# Changing a helical minibinder against a Methanofollis anti-sigma-factor antagonist

The starting design was a 75-residue minibinder that laid three helices against its target, an anti-sigma-factor antagonist from Methanofollis.

Target sequence: MEDQRVAITERPAGDTSVISIVGRLDATSSAAASLALEQSISQGKHAIILDLSDLAYTSSSGLRVFLVALKQMRKAGGEVLIARPTPHVMEVFAIAGFDRIIPIYESVDEALAAAEKA

Starting binder: SVSESEEEKLIEKLEKADEAAKTPEGKEIVKADKEEQKKVEKAEKEGKPEEARKRRRIIFALVLAVFLLAYLLNN

Predicted starting complex, target first:
Amino acid sequence: MEDQRVAITERPAGDTSVISIVGRLDATSSAAASLALEQSISQGKHAIILDLSDLAYTSSSGLRVFLVALKQMRKAGGEVLIARPTPHVMEVFAIAGFDRIIPIYESVDEALAAAEKA
Amino acid sequence: SVSESEEEKLIEKLEKADEAAKTPEGKEIVKADKEEQKKVEKAEKEGKPEEARKRRRIIFALVLAVFLLAYLLNN
């Protein structure tokens, strides 16, 4: 039986939110992820860091959620950064071209440092 | 800006891929992708890095197949 559940947690780091996405993002779970990201964006933070170290799988629906969130953040004058994508997620990013438009870091600390300089 | 134009093109590409993944053909590709991801996790747990690499190559092809299906459905 396939695991369709996704868990999303958020912690503040100054004027940045670090959002951890755990599990699998597919057509079924992406609605919950979209809602959580929309709610975090509404907080008016300067930046959102997506910690993807525990995201085992993503589909095109998951990538669309991230890209829409990026557009929403940029419209509000902020930015989205990605930390620690798993090998599978990184392969999906490469096929979609996603890595060319959202900065990707090897650690949350590196992403936080980049967000503070922006 | 150029970045915003590229983002719009990627959103459209992803929307088409998402629609393709919901078709009967796309659902089978996505299911196979999930099954291969489990095999990667098992291979990594068992200390079999060459097996994991082989499975990741299969996953890459399956992801590409979804984008190819999306292209065919829109042309």

Helix 1 set L10, I11 and L14 against a largely nonpolar target patch including L63, L67 and I101, while its acidic side chains paired with target R64, K71, R74 and R100. Helix 2 reached the target's loops at R24, D26 and Y57. Helix 3 covered target H88, E91, V92, I95 and A96.

All structures and binding outcomes here were computed predictions, not measurements.

## L10I + K34D

Binder L10 rested on target I101, while K34 formed a salt bridge with target D26 and leaned on Y57. When assessed, this mutant was predicted to outperform the starting design, and both changes were carried forward.

The pose shifted. I10 touched target G97, R100 and I101, while D34 lay against target D26 and hydrogen-bonded to the A27 backbone. Binder E15 also paired with target K71. The new seating may have outweighed the lost bridge, but neither change can be credited alone.

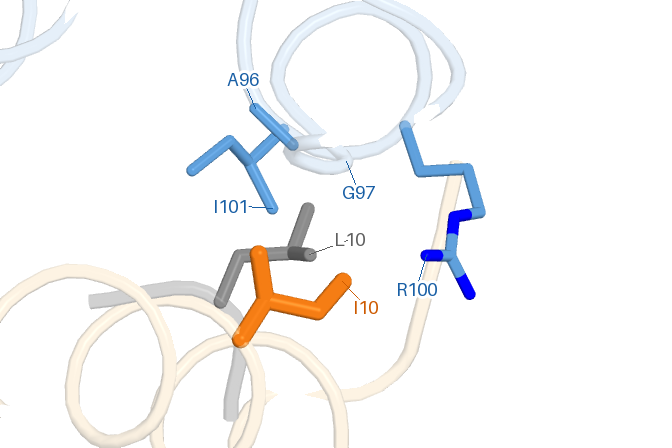
L10I near target A96, G97, R100 and I101, with the old binder overlaid on the new pose, the old side chain gray, the new orange and target residues blue. Here and below, any dashes link polar atoms that lie close in one sampled model; the discussion ignores those that don't recur across predictions.

## R56E + V63S

In helix 3, R56 touched target Y57 and hydrogen-bonded to H88, while V63 met target S59 and I95. Relative to the best design so far, the pair greatly weakened the predicted association and was dropped.

In a shifted pose, E56 only grazed target H88, and S63 scarcely reached target V92 and I95. Both side chains were smaller, and either could have loosened this helix's hold.

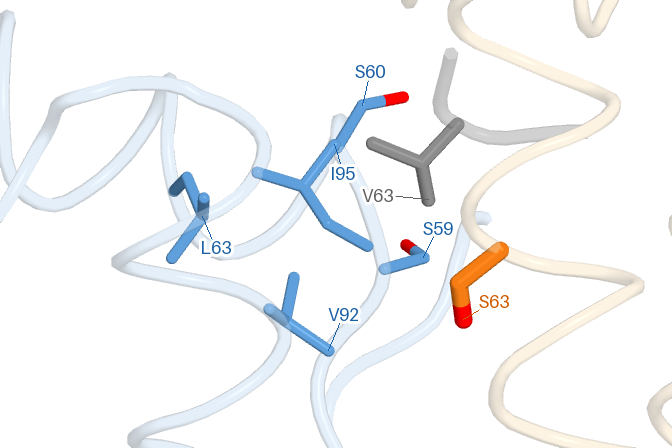
V63S beside target S59, S60, L63, V92 and I95.

## E15R + V66I

Binder E15 bridged to target K71, and V66 brushed target S60. After these changes, the binder was expected to show a large loss in affinity, so neither was kept.

R15 found no lasting partner, and I66 still only brushed target S60. Replacing an acid with a positive charge near a lysine is a plausible cause, though it was not isolated.

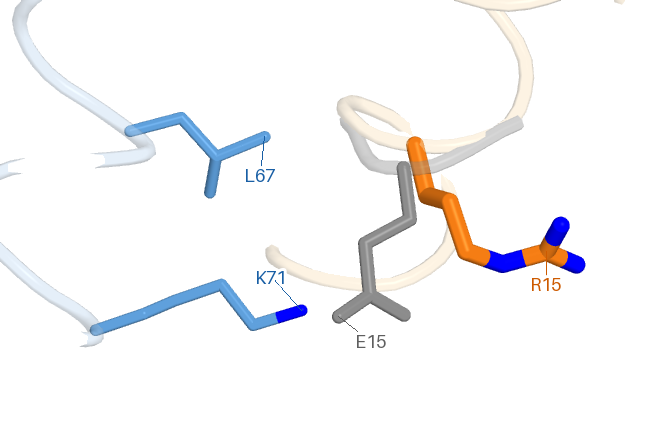
E15R with target L67 and K71.

## L14P

L14, in helix 1, nestled against target L67, A96 and F98. Predicted affinity following L14P turned out lower, and leucine stayed.

Proline kept target L67 and F98 but lost A96. It lacks the backbone hydrogen that helices use for bonding, so helix strain probably mattered more than the missing contact.

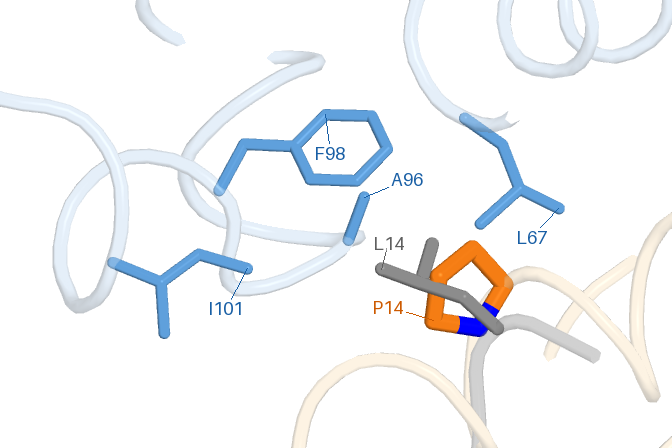
L14P among target L67, A96, F98 and I101.

## D18F

Binder D18 formed a salt bridge with target R64. For the D18F mutant, modelled affinity held steady, and the change was not adopted.

The ring lay across target L63, R64 and L67. Added packing may have offset the loss of the bridge and of binder D33's hydrogen bonds to target S60.

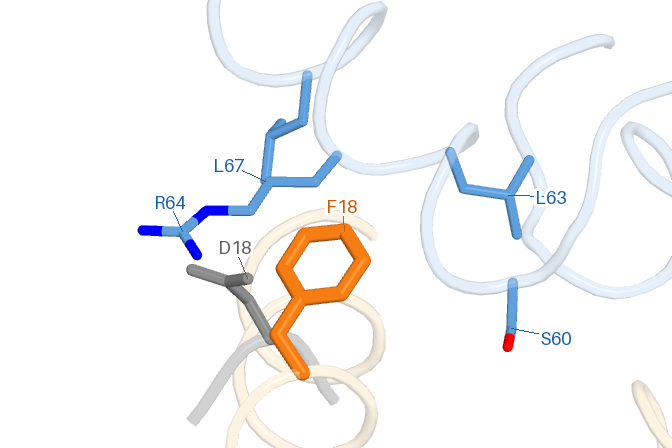
D18F near target S60, L63, R64 and L67.

## D18P + R56I

Binder D18 paired with target R64, and R56 engaged target Y57 and H88. Once both changes were in the sequence, computed affinity was far lower, and they were discarded.

P18 made no stable contact, while I56 touched target H88 without a hydrogen bond. Proline may have distorted helix 1, or the arginine may have been missed; this pair could not separate the two.

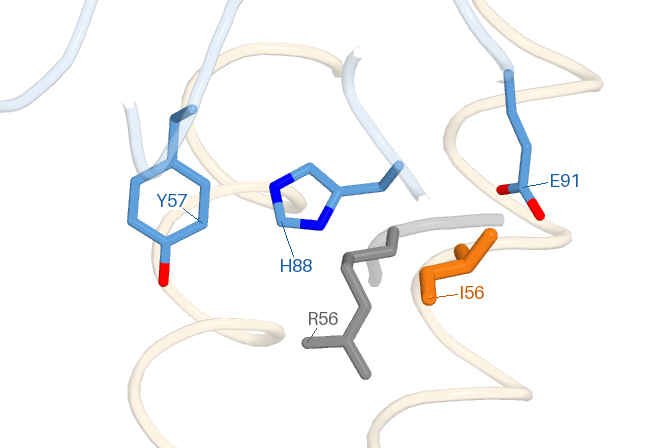
R56I beside target Y57, H88 and E91.

## E7L + K22E

Binder E7 bridged to target R74 and touched I101, while K22 sat near the similarly charged target R64. On assessment, the mutant was predicted to underperform the best design so far and was set aside.

L7 retained only target I101, and E22 found no steady partner. The pose shifted, and binder E15 parted from target K71. Losing two salt bridges may have outweighed any relief from repulsion.

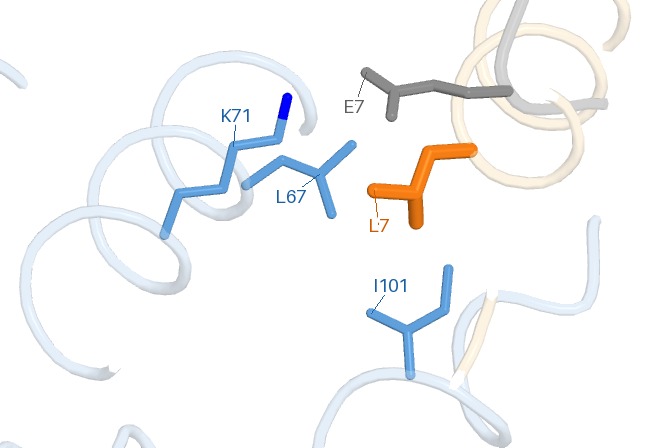
E7L near target L67, K71 and I101, with the old binder overlaid on the new pose.

## V2E + V30N

V2, in the binder's opening loop, touched target R100, and V30 in helix 2 skimmed target S60 and S61. The pair did not appreciably alter the predicted association and was not kept.

E2 had no lasting contact. N30 hydrogen-bonded to target S60, but binder D33 lost its own bonds there, suggesting an exchange of partners with no net benefit.

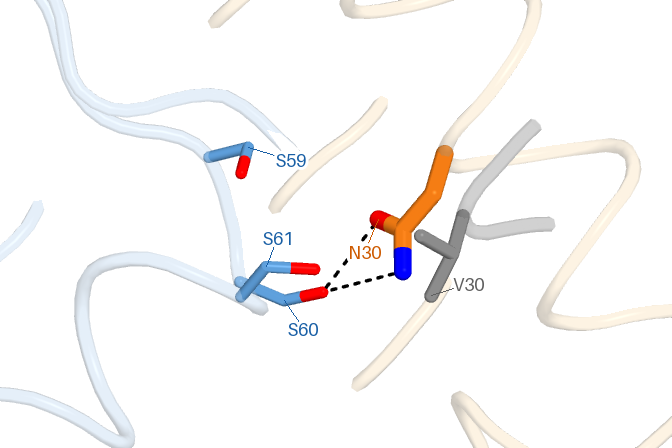
V30N beside target S59, S60 and S61.

## F60L

F60, in helix 3, lay on target E91 and I95. After F60L, the binder showed a predicted gain in affinity, making this the best design so far.

Leucine kept both contacts and added target H88 and V92. Its smaller, branched side chain probably fitted this helical surface more closely than a flat ring.

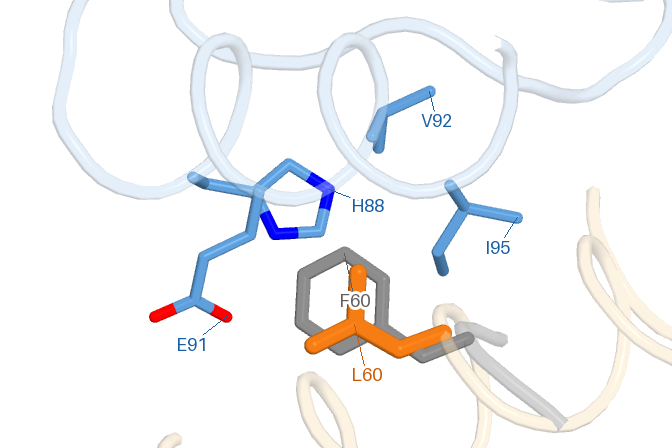
F60L against target H88, E91, V92 and I95.

## D33Q

D33, in helix 2, touched target S59 and hydrogen-bonded to the S60 backbone. Computed affinity following D33Q turned out higher, and the change was carried forward.

Q33 kept those contacts, bonded to the target S60 side chain and added a backbone hydrogen bond to target Y57. Binder D34 and I59 also engaged that tyrosine as V40 and E44 released it. The longer side chain may have let this polar network settle more favorably.

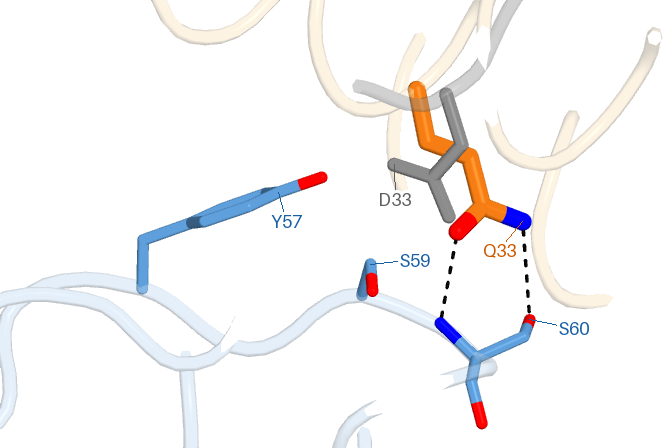
D33Q with target Y57, S59 and S60.

## L14F

Binder L14 still contacted target L67, A96 and F98. For the L14F mutant, predicted affinity declined, so leucine remained.

The ring reached target L63, L67 and F98 but left A96. Neighboring binder residues gained contacts, so contacts alone did not explain the decline; the site may accommodate extra bulk poorly.

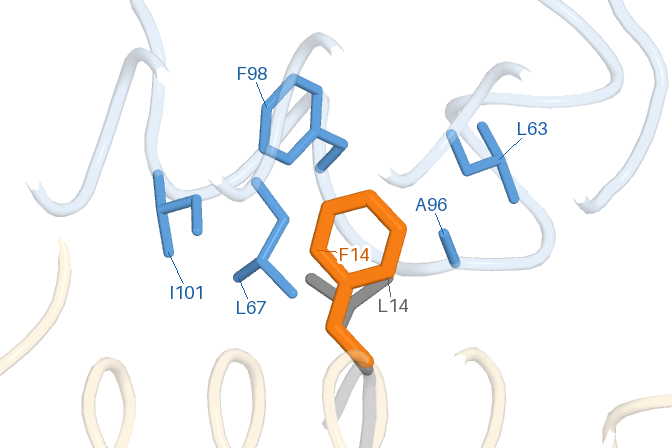
L14F among target L63, L67, A96, F98 and I101.

## E41D

E41, in helix 2, lay along target R24 and formed a salt bridge with it. With E41D in the sequence, expected affinity was essentially unchanged, and glutamate stayed.

The shorter acid still made the bridge, which apparently tolerated either length.

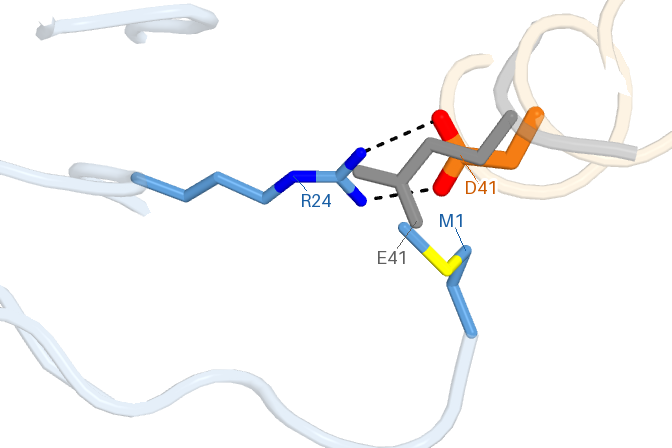
E41D near target M1 and R24.

## E7L

Binder E7, paired with target R74 and touching I101, was now changed alone. The mutant was predicted to perform like the best design so far and was not adopted.

L7 rested on both target residues, while binder E4 took up a bridge to R74, perhaps compensating. This hints that K22E contributed to the earlier loss, although the surrounding sequence had since changed.

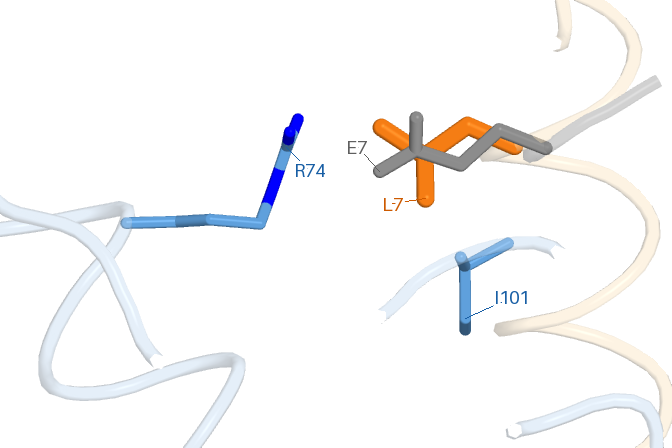
E7L beside target R74 and I101.

## V2Q

Binder V2 leaned on target R100. Relative to the best design so far, V2Q left the modelled association about the same, and valine was retained.

Glutamine made no persistent contact, suggesting that this loop position contributed little.

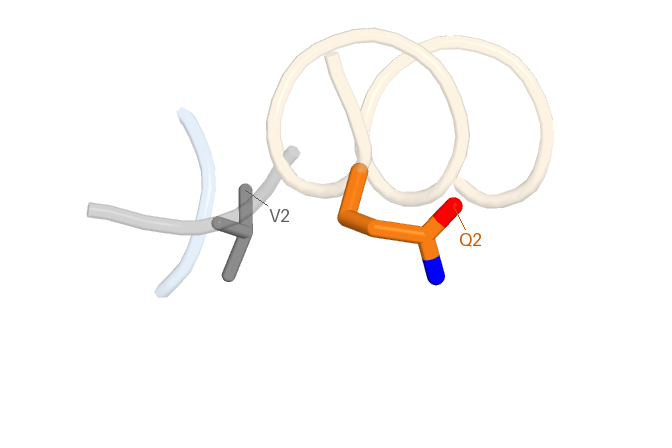
V2Q with the old binder overlaid on the new pose and no target residue close enough to draw.

## Q33E

Binder Q33 touched target S59 and hydrogen-bonded to Y57 and S60. After Q33E, predicted affinity was on a par with the best design so far, which kept its glutamine.

Glutamate preserved those bonds. Since both longer side chains fared alike, reach probably mattered more than charge here.

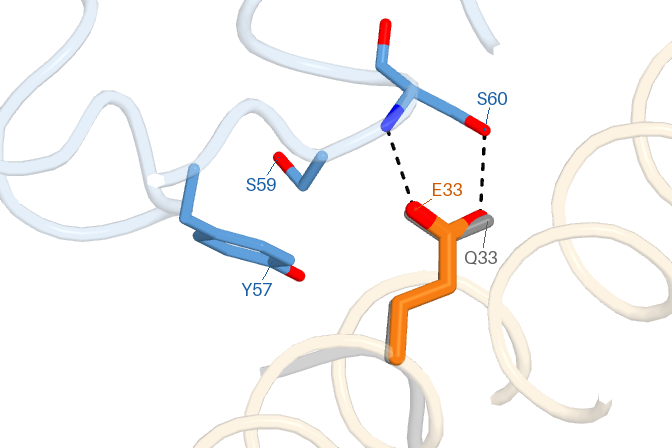
Q33E with target Y57, S59 and S60.

## D18E

Binder D18 lay against target R64 in a salt bridge. Modelled affinity following D18E turned out about the same, and aspartate stayed.

Glutamate made the same contacts, presumably because a flexible arginine can meet either acid.

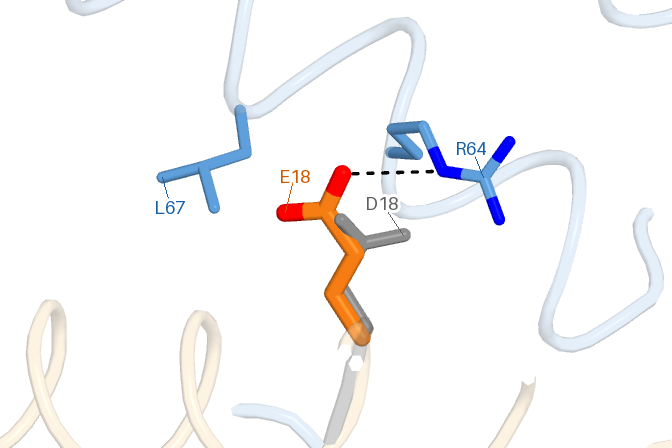
D18E near target R64 and L67.

## L14G

This change removed the binder side chain that touched target L67, A96 and F98. For the L14G mutant, predicted affinity held steady, and the change was not kept.

Glycine hardly reached target L67, but binder I10, I11 and E15 gained contacts with target F98, R74 and L67, respectively. Neighbors may compensate for a gap here more readily than for a ring or a proline.

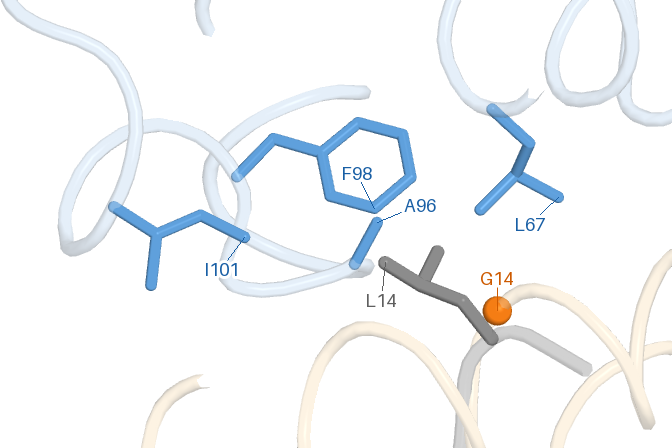
L14G among target L67, A96, F98 and I101.

## The resulting design

The best design overall carried L10I + D33Q + K34D + F60L. It was predicted to bind far better than the start, with a confidently modelled interface.

Final binder: SVSESEEEKIIEKLEKADEAAKTPEGKEIVKAQDEEQKKVEKAEKEGKPEEARKRRRIILALVLAVFLLAYLLNN

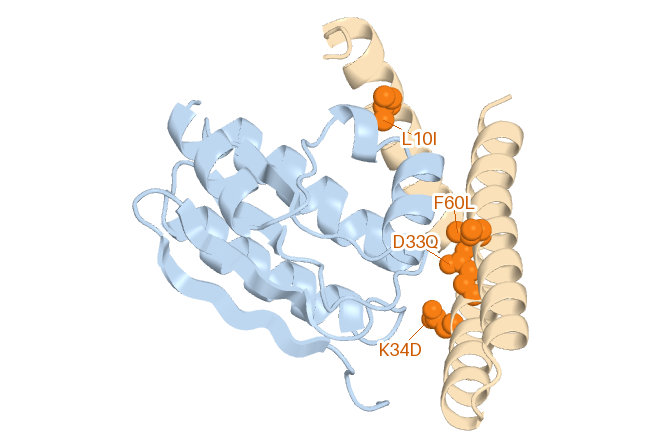
The whole final complex, with the target pale blue, the binder pale orange and side chains that differ from the start as orange spheres.

## What this target wants from a binder

The predictions favor nonpolar packing flanked by polar contacts. On helix 3, they prefer leucine to phenylalanine at 60, with V63 and F67 sharing the surface around target I95. On helix 2, they favor glutamine or glutamate at 33 for target Y57 and S60, and accept either acid at 41 for target R24. Binder I10 and D34 were favored as a pair.

On helix 1, position 14 accepted leucine or glycine, position 18 either acid or phenylalanine, and position 7 glutamate or, changed alone, leucine. The predictions argue against proline or phenylalanine at 14 and against E7L + K22E. The largest predicted losses came from R56E + V63S, D18P + R56I and E15R + V66I. None of those changes was isolated, but the cautious choice is to keep binder E15, R56 and V63 and leave proline out of helix 1.